Round by round: replacements in a nanobody against a DUF4258 domain-containing protein

The target is a DUF4258 domain-containing protein from Micrococcus.

Target sequence: MRLILTKHVRDRLRERGITADEVHEVLTPHRVLQSRPGDGPGKAVYLVELPSGRRIEVVTAPPIADAPPSGRVRVVTAWVYGDTA

Starting nanobody sequence: QVQLQESGGGSVQAGGSLTLSCAASGYTSNILLMGWFRQAPGKENEGVAAIDVDIGWTTYADSVKGRFTISRDNAKDTVYLRMNSLKPEDTAIYYCASHPRSSDRANTYDYWGQGTQVTVSS

A model of the two together, with the target as the first chain:
């Protein structure tokens, strides 16, 4: 599975001292703490804990369990857990 | 700013087919996902299908899988919903919506068309 981040998401993570590699490491079906559907078909929200112990929520399209044969999964957005949008 | 205009709605008998179109204009380079949603009278809005405009991944609600196909014309900023084997339960107003690349929120289909009516009679 390969995560495809937009520039916006990469910038938001960098501002918080979070690397794309950290997110890639923990965003797997067995490491997800919670999941919930997004606001439309083919989006899901995942709660994950980074190696640092920090928690973030990550929105993907498709859900990571439904990744296409290419393995490419779009990271739509991400934020530190507990922040309000 | 993104503007979305649906077309192609109408009346058809059960078992028939229709194709909906959604033309996007304005700041279309900021579109990440395009989706179709529908709302029947007295019901909540539900997602029908979506497409990622860069990587081409598509998804469908279970109720329409195998019958509906979402596609995109890369050259025209236009998304289509081909609907086959229509049922009376598919009767609804169908909305096109777009999700921006620069969203900070999980639930941010933030530009919506005005809707097009699809009526399927038995």
């Amino acid at each position: 599975m390969r995560l495809i981040l937009t520039k916006h998401v990469r910038d938001r993570l960098r501002e918080r001292g979070i690397t794309a590699d950290e997110v890639h490491e923990v965003l797997t079906p067995h490491r997800v703490l919670q999941s919930r559907p997004g606001d439309g078909p083919g989006k899901a929200v995942y709660l994950v804990e980074l190696p640092s112990g920090r928690r973030i929520e990550v929105v993907t399209a498709p859900p990571i369990a439904d990744a296409p044969p290419s393995g490419r999964v779009r990271v739509v957005t991400a934020w530190v857990y507990g922040d309000t949008a | 700013q993104v503007q979305l205009q649906e077309s192609g709605g109408g009346s058809v008998q059960a078992g028939g087919s229709l194709t909906l179109s959604c033309a996007a204009s304005g700041y279309t380079s900021n579109i990440l996902l395009m989706g179709w949603f529908r709302q029947a009278p007295g019901k909540e809005n539900e997602g029908v299908a979506a497409i990622d405009v860069d990587i081409g991944w598509t998804t469908y609600a279970d109720s329409v899988k195998g019958r509906f196909t979402i596609s995109r014309d890369n050259a025209k900023d236009t998304v289509y919903l081909r609907m086959n084997s229509l049922k009376p339960e598919d009767t609804a107003i169908y909305y096109c919506a777009s999700h921006p690349r620069s969203s900070d929120r999980a639930n941010t289909y933030d530009y919506w068309g005005q809707g097009t009516q699809v009526t399927v009679s038995s």

Every structure and every verdict on binding below is a prediction computed from models of the nanobody and target together, not a laboratory measurement.

The first round tests p.His99Gly in CDR3, with residues numbered sequentially along each chain. In the starting nanobody, His99 hydrogen-bonds to the target's Lys43 and lies against Lys43 and Val76. With glycine, the modelled interface deteriorates severely, so the starting design remains the parent. The model no longer settles on a trustworthy placement for the nanobody. A likely reason is that glycine has no side chain with which to replace the histidine's contacts.

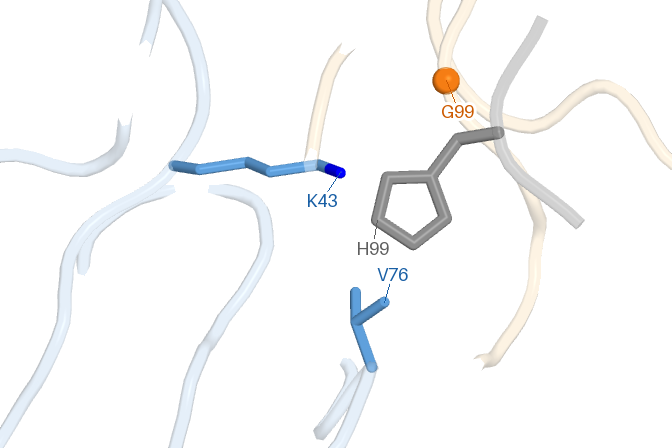
p.His99Gly beside the target's Lys43 and Val76, with the old side chain gray, the new residue orange and the target blue. The close-ups each come from a single predicted structure, whose polar contacts are dashed; the text goes by what most predictions agree on, which may be fewer bonds.

Round two also concerns CDR3, with p.Ala106Ser. The parent's Ala106 is a small, nonpolar residue resting against the target's Trp79. The serine variant ranks far lower, and the parent is unchanged. Its predicted complex has no dependable arrangement, so there are no new contacts to compare. Serine's added polarity may suit the neighborhood of a tryptophan less well, though the model does not show this directly.

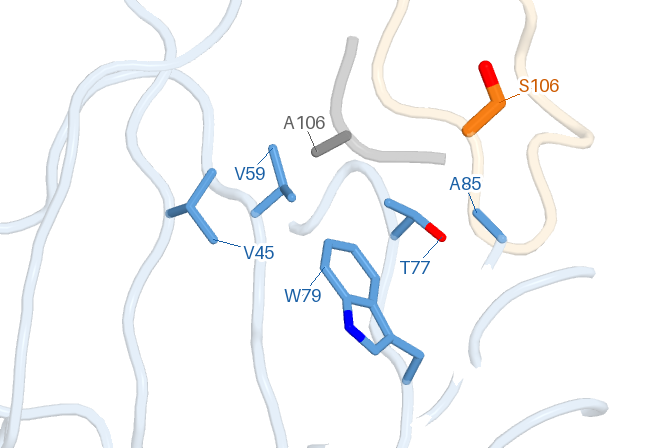
p.Ala106Ser laid onto the earlier design's pose, near the target's Val45, Val59, Thr77, Trp79 and Ala85.

Round three pairs p.Ile55Phe in CDR2 with p.Thr108Gln in CDR3. Ile55 touches the target's Arg72, while Thr108 uses its backbone to hydrogen-bond to Asp39. The pair scores above the parent and becomes the new parent. Phe55 still meets Arg72, and Gln108 keeps the backbone bond. Elsewhere, the binder's Ala50 now meets Pro41, and Asn107 touches Val59 and makes a backbone hydrogen bond to Lys43. Leu32 loses Thr6, and His99 loses Val76. Phenylalanine's larger, aromatic surface may help beside the arginine, but the two replacements cannot be credited separately.

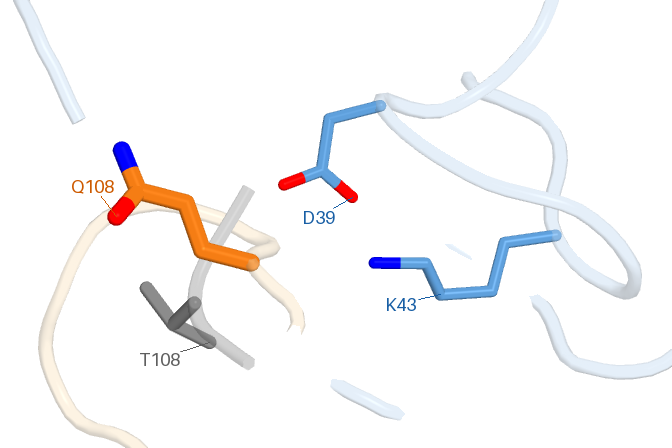
p.Thr108Gln near the target's Asp39 and Lys43.

Round four combines p.Leu32Asp in CDR1 with p.His99Gly in CDR3. In the parent, Leu32 lies against the target's Arg74, and His99 both touches and hydrogen-bonds to Lys43. Together the replacements score far below the parent, which stays in place. No reliable pose emerges. Losing the histidine side chain probably contributes, since glycine cannot replace its contacts, but this round does not reveal what the aspartate does.

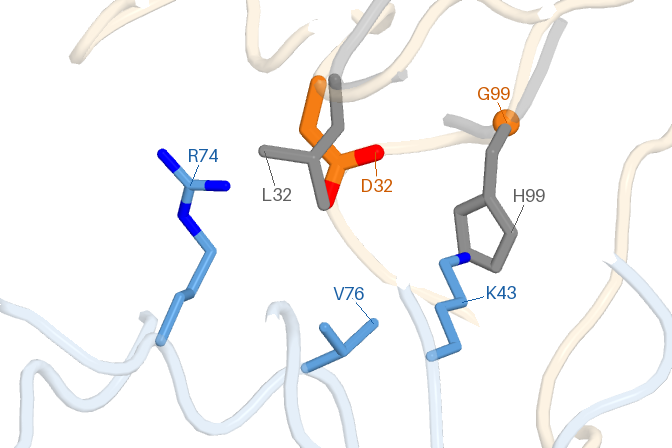
p.Leu32Asp and p.His99Gly near the target's Lys43, Arg74 and Val76.

Round five makes p.His99Gly alone in the parent from round three. The residue at stake is the same histidine, with its contact and hydrogen bond to the target's Lys43. The modelled interface becomes drastically worse, and the parent is retained. Once more the predicted placement is unreliable. In this parent, then, glycine at 99 is damaging without any second change, consistent with the loss of a polar side chain facing Lys43.

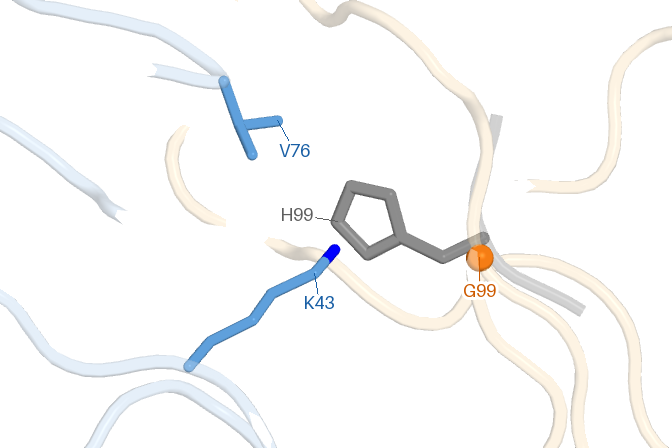
p.His99Gly in the round-three parent, near the target's Lys43 and Val76.

Round six turns to p.Tyr109Val in CDR3. Tyr109 lies against the target's Gly40, Pro41 and Lys43, and its side chain hydrogen-bonds to the backbone of Pro41. The valine variant ranks higher and becomes the parent. Val109 itself has no lasting contact with the target, but the whole pose shifts. Phe55 reaches Arg74, Thr59 hydrogen-bonds to Asp66, and Ala97 meets Pro41. Leu33 leaves Lys43, Trp57 leaves Gly42, and the binder's Arg101 is no longer close to the like-charged Arg74. The smaller valine may simply leave room for this new arrangement.

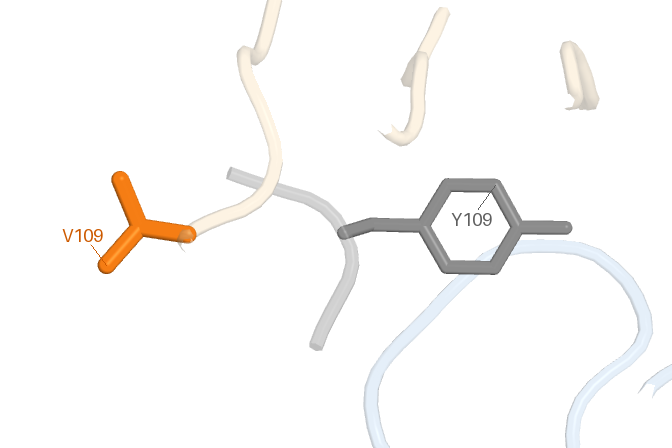
p.Tyr109Val, with the old binder laid onto the new pose and no target residue close enough to be drawn.

Round seven isolates p.Leu32Asp in CDR1. Leu32 still rests against the target's Arg74. The replacement leaves the modelled interface far poorer, so the parent does not change. Asp32 does form a salt bridge with Arg74, yet the pose shifts. Leu33 gains Lys43 but gives up Ala61, Phe55 loses Arg72, and His99 loses its hydrogen bond to Lys43, while Gln108 gains a backbone bond to that lysine. The new charge pair seemingly fails to repay those losses; the binder's Asp52 and Asp54 already serve Arg74.

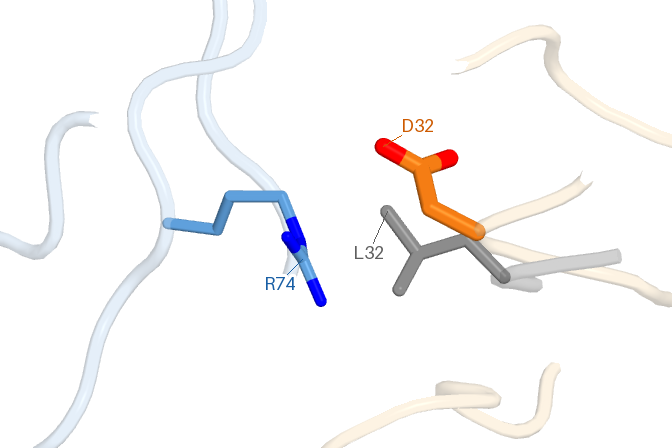
p.Leu32Asp beside the target's Arg74.

Round eight places p.His99Gly in the parent from round six. Here His99 touches the target's Pro41, Lys43 and Val76 and hydrogen-bonds to Lys43. The variant falls far below the parent, which carries on. The model offers no confident arrangement. As before, the plainest explanation is the missing side chain, which in this pose had even more neighbors.

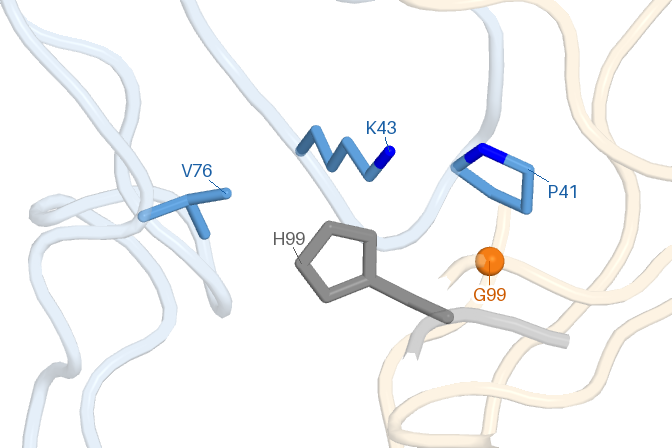
p.His99Gly in the round-six parent, near the target's Pro41, Lys43 and Val76.

Round nine joins p.Leu33Ile in CDR1 to p.His99Gly in CDR3. Leu33 contacts the target's Ala61; His99 has the contacts just described. The double variant ranks much lower, leaving the parent as it was. Its pose is not dependable. Glycine at 99 is damaging by itself in this same parent, so it probably accounts for much of the fall, and the effect of isoleucine remains hidden.

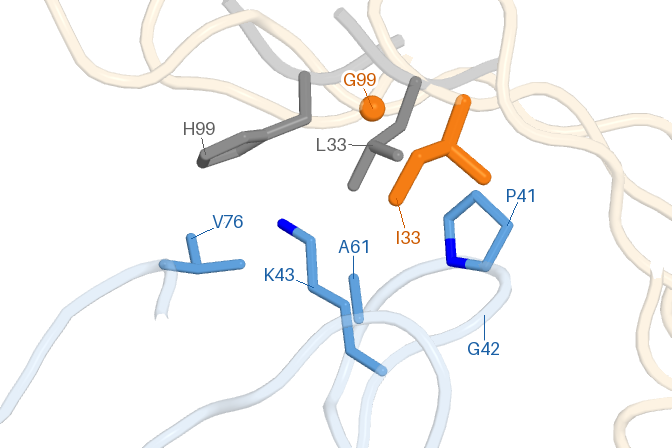
p.Leu33Ile and p.His99Gly near the target's Pro41, Gly42, Lys43, Ala61 and Val76.

Round ten alters two neighbors in CDR1, p.Leu32Asp and p.Leu33Ile. In the parent, Leu32 meets the target's Arg74 and Leu33 meets Ala61. The modelled interface deteriorates greatly, and the parent stands. Asp32 forms a salt bridge with Arg74, while Ile33 touches Pro41 instead of Ala61. Thr59 gains contact with Asp66, but Phe55 loses both Arg72 and Arg74. Aspartate at 32 does comparable harm alone, so it is the likelier cause, though isoleucine's share cannot be measured.

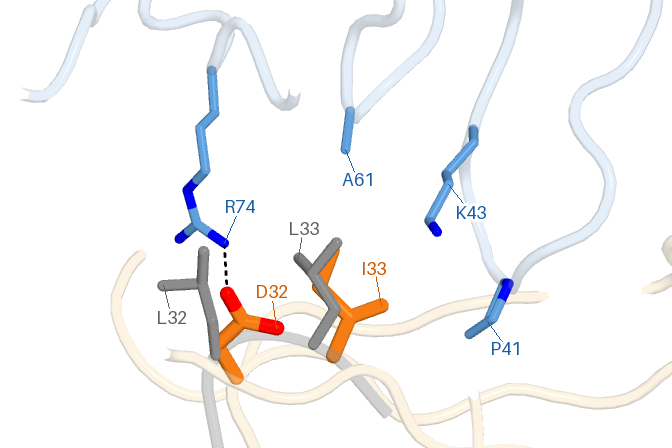
p.Leu32Asp and p.Leu33Ile near the target's Pro41, Lys43, Ala61 and Arg74.

Round eleven tries p.Leu33Phe in CDR1. Leu33 has just one steady partner on the target, Ala61. With phenylalanine the design scores above the parent and takes its place. Phe33 touches Lys43, Ala61 and Val76. Nearby, the binder's Phe37 gains Asp39, and Thr59 gains Pro62 and Pro63. The larger hydrophobic side chain probably helps by covering more of the target's surface.

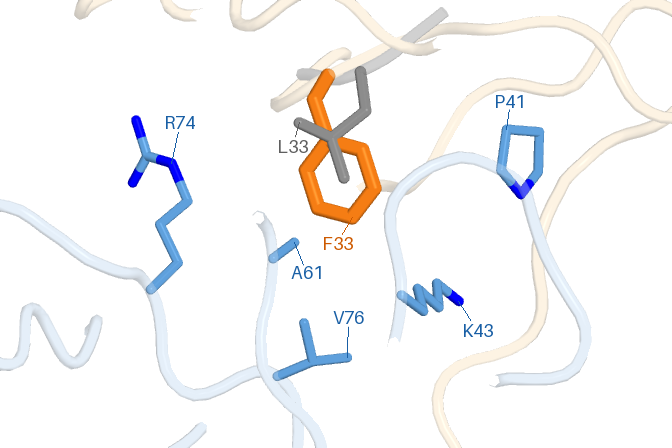
p.Leu33Phe near the target's Pro41, Lys43, Ala61, Arg74 and Val76.

Round twelve pairs p.Leu32Phe in CDR1 with p.Asp104Asn in CDR3. Leu32 lies against the target's Arg74, and Asp104 has only a marginal contact with Arg12. The pair ranks far below the parent, which is kept. No trustworthy pose is predicted. Asparagine removes a negative charge near an arginine, which could hurt, but the larger ring at 32 could equally be responsible.

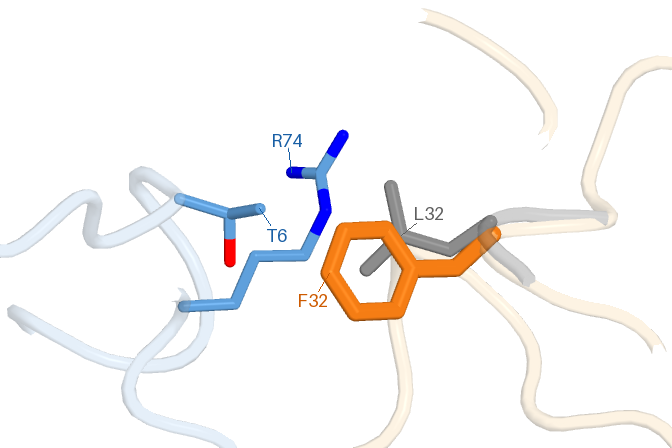
p.Leu32Phe laid onto the earlier design's pose, near the target's Thr6 and Arg74.

Round thirteen makes a subtler replacement in CDR1, p.Leu32Ile. Both residues are hydrophobic and equal in size, differing in where the side chain branches. Leu32 touches the target's Arg74. The isoleucine variant ranks lower, though without the collapse seen in some other rounds, and the parent holds. Ile32 still touches Arg74, so the listed contacts do not explain the decline.

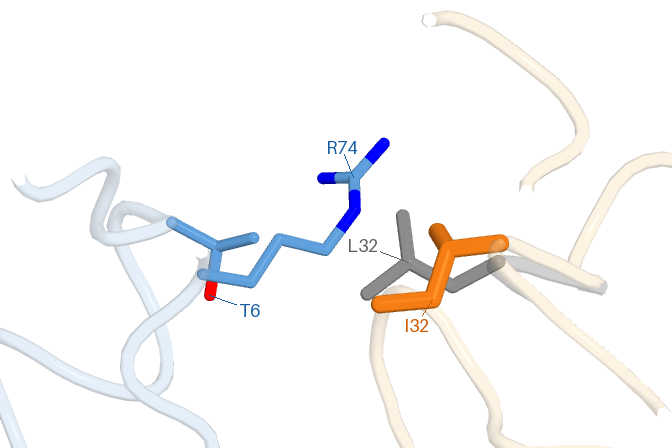
p.Leu32Ile near the target's Thr6 and Arg74.

Round fourteen brings together p.Leu32Tyr in CDR1 and p.Ala50Pro in CDR2. Leu32 meets the target's Arg74, and Ala50 meets Pro41. The modelled interface worsens dramatically, and the parent remains. The complex is not placed with confidence. Proline restricts the backbone and tyrosine adds bulk and polarity; either might disturb the fit, and nothing here separates them.

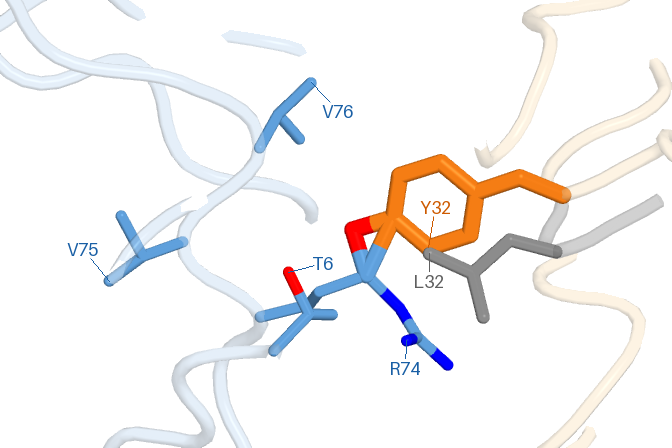
p.Leu32Tyr near the target's Thr6, Arg74, Val75 and Val76.

Round fifteen examines p.Phe55Gln in CDR2. Phe55 now lies against the target's Ile4, Arg72 and Arg74. Glutamine scores far below phenylalanine, so the parent is not replaced. Gln55 keeps only Arg72, and Trp57 loses its contact with Pro68. A polar side chain without an aromatic ring is probably a poor substitute where hydrophobic Ile4 and two arginines meet the binder.

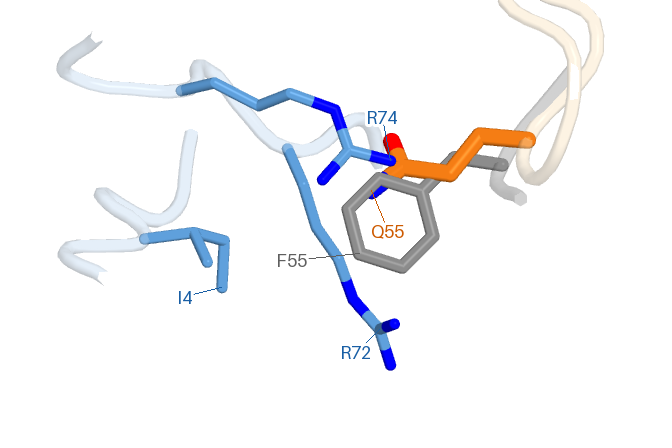
p.Phe55Gln near the target's Ile4, Arg72 and Arg74.

Round sixteen swaps one aromatic residue for another in CDR2, p.Trp57Phe. Trp57 touches the target's Ala61, Pro62 and Pro68. The variant ranks far lower, and the parent continues. Its predicted pose is not reliable. Phenylalanine is aromatic too, but smaller, so it may not cover this nonpolar patch as fully.

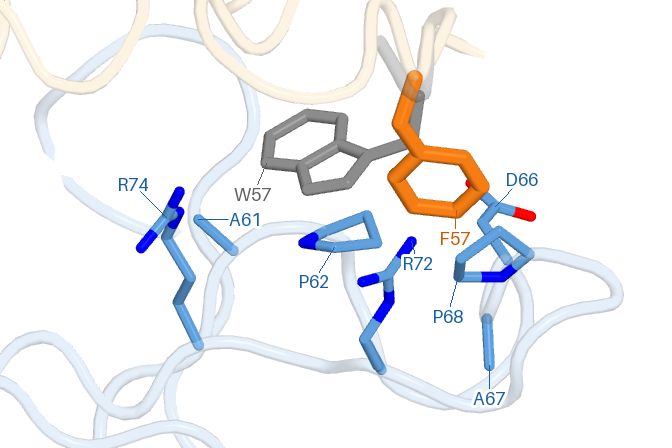
p.Trp57Phe laid onto the earlier design's pose, near the target's Ala61, Pro62, Asp66, Ala67, Pro68, Arg72 and Arg74.

Round seventeen introduces p.Leu32Met in CDR1. Leu32 again has the target's Arg74 as its partner. The modelled interface is essentially unchanged, and the parent is kept. Met32 retains the contact, while the binder's Arg101 comes close to the like-charged Arg74. Methionine is also hydrophobic and similar in size, which may be why it is tolerated.

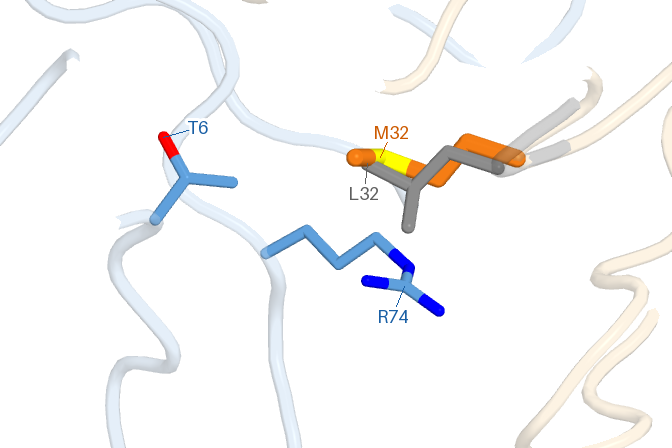
p.Leu32Met near the target's Thr6 and Arg74.

The best design overall is the parent set in round eleven. It carries p.Leu33Phe, p.Ile55Phe, p.Thr108Gln and p.Tyr109Val, and its modelled interface ranks far above that of the starting nanobody.

Final nanobody sequence: QVQLQESGGGSVQAGGSLTLSCAASGYTSNILFMGWFRQAPGKENEGVAAIDVDFGWTTYADSVKGRFTISRDNAKDTVYLRMNSLKPEDTAIYYCASHPRSSDRANQVDYWGQGTQVTVSS

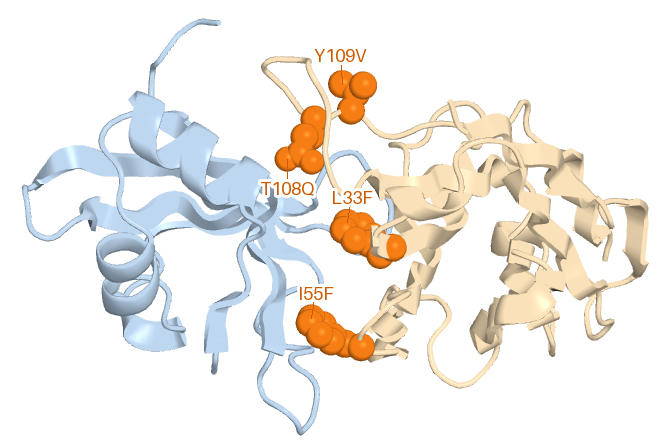
The whole final complex, with the target pale blue, the binder pale orange and the side chains that differ from the start shown as orange spheres.

What does this target want from a binder? The predictions favor large aromatic side chains in CDR1 and CDR2. Phe33 covers the target's Lys43, Ala61 and Val76, and improves on leucine. Trp57 covers Ala61, Pro62 and Pro68, where even phenylalanine falls short. Phe55 meets Ile4, Arg72 and Arg74, and glutamine is a poor replacement; its advantage over isoleucine is less certain, because it arrived together with Gln108.

Position 32, facing Arg74, favors an uncharged, flexible hydrophobic residue. Leucine and methionine are predicted to be nearly equal, isoleucine is worse, and aspartate is much worse despite its salt bridge. Phenylalanine and tyrosine failed only in company, so they remain unresolved. Arg74 already has acidic partners in the binder's Asp52 and Asp54, which are worth keeping, although neither was varied.

In CDR3, the predictions favor keeping His99 for its contacts with Lys43 and Val76. Glycine is harmful there in every parent tested, but no other substitute was tried. Alanine is preferred to serine at 106, a comparison made only in the starting design. At 109, valine is preferred to tyrosine even though it touches nothing steadily, a reminder that a residue can matter through the pose it permits.

The things to avoid, then, are removing the side chain at 99, shrinking the aromatic at 57, making 55 polar, and adding another acid at 32. The Ala50Pro and Asp104Asn replacements also deserve caution, but each was seen only beside a change at 32, so neither can be blamed on its own.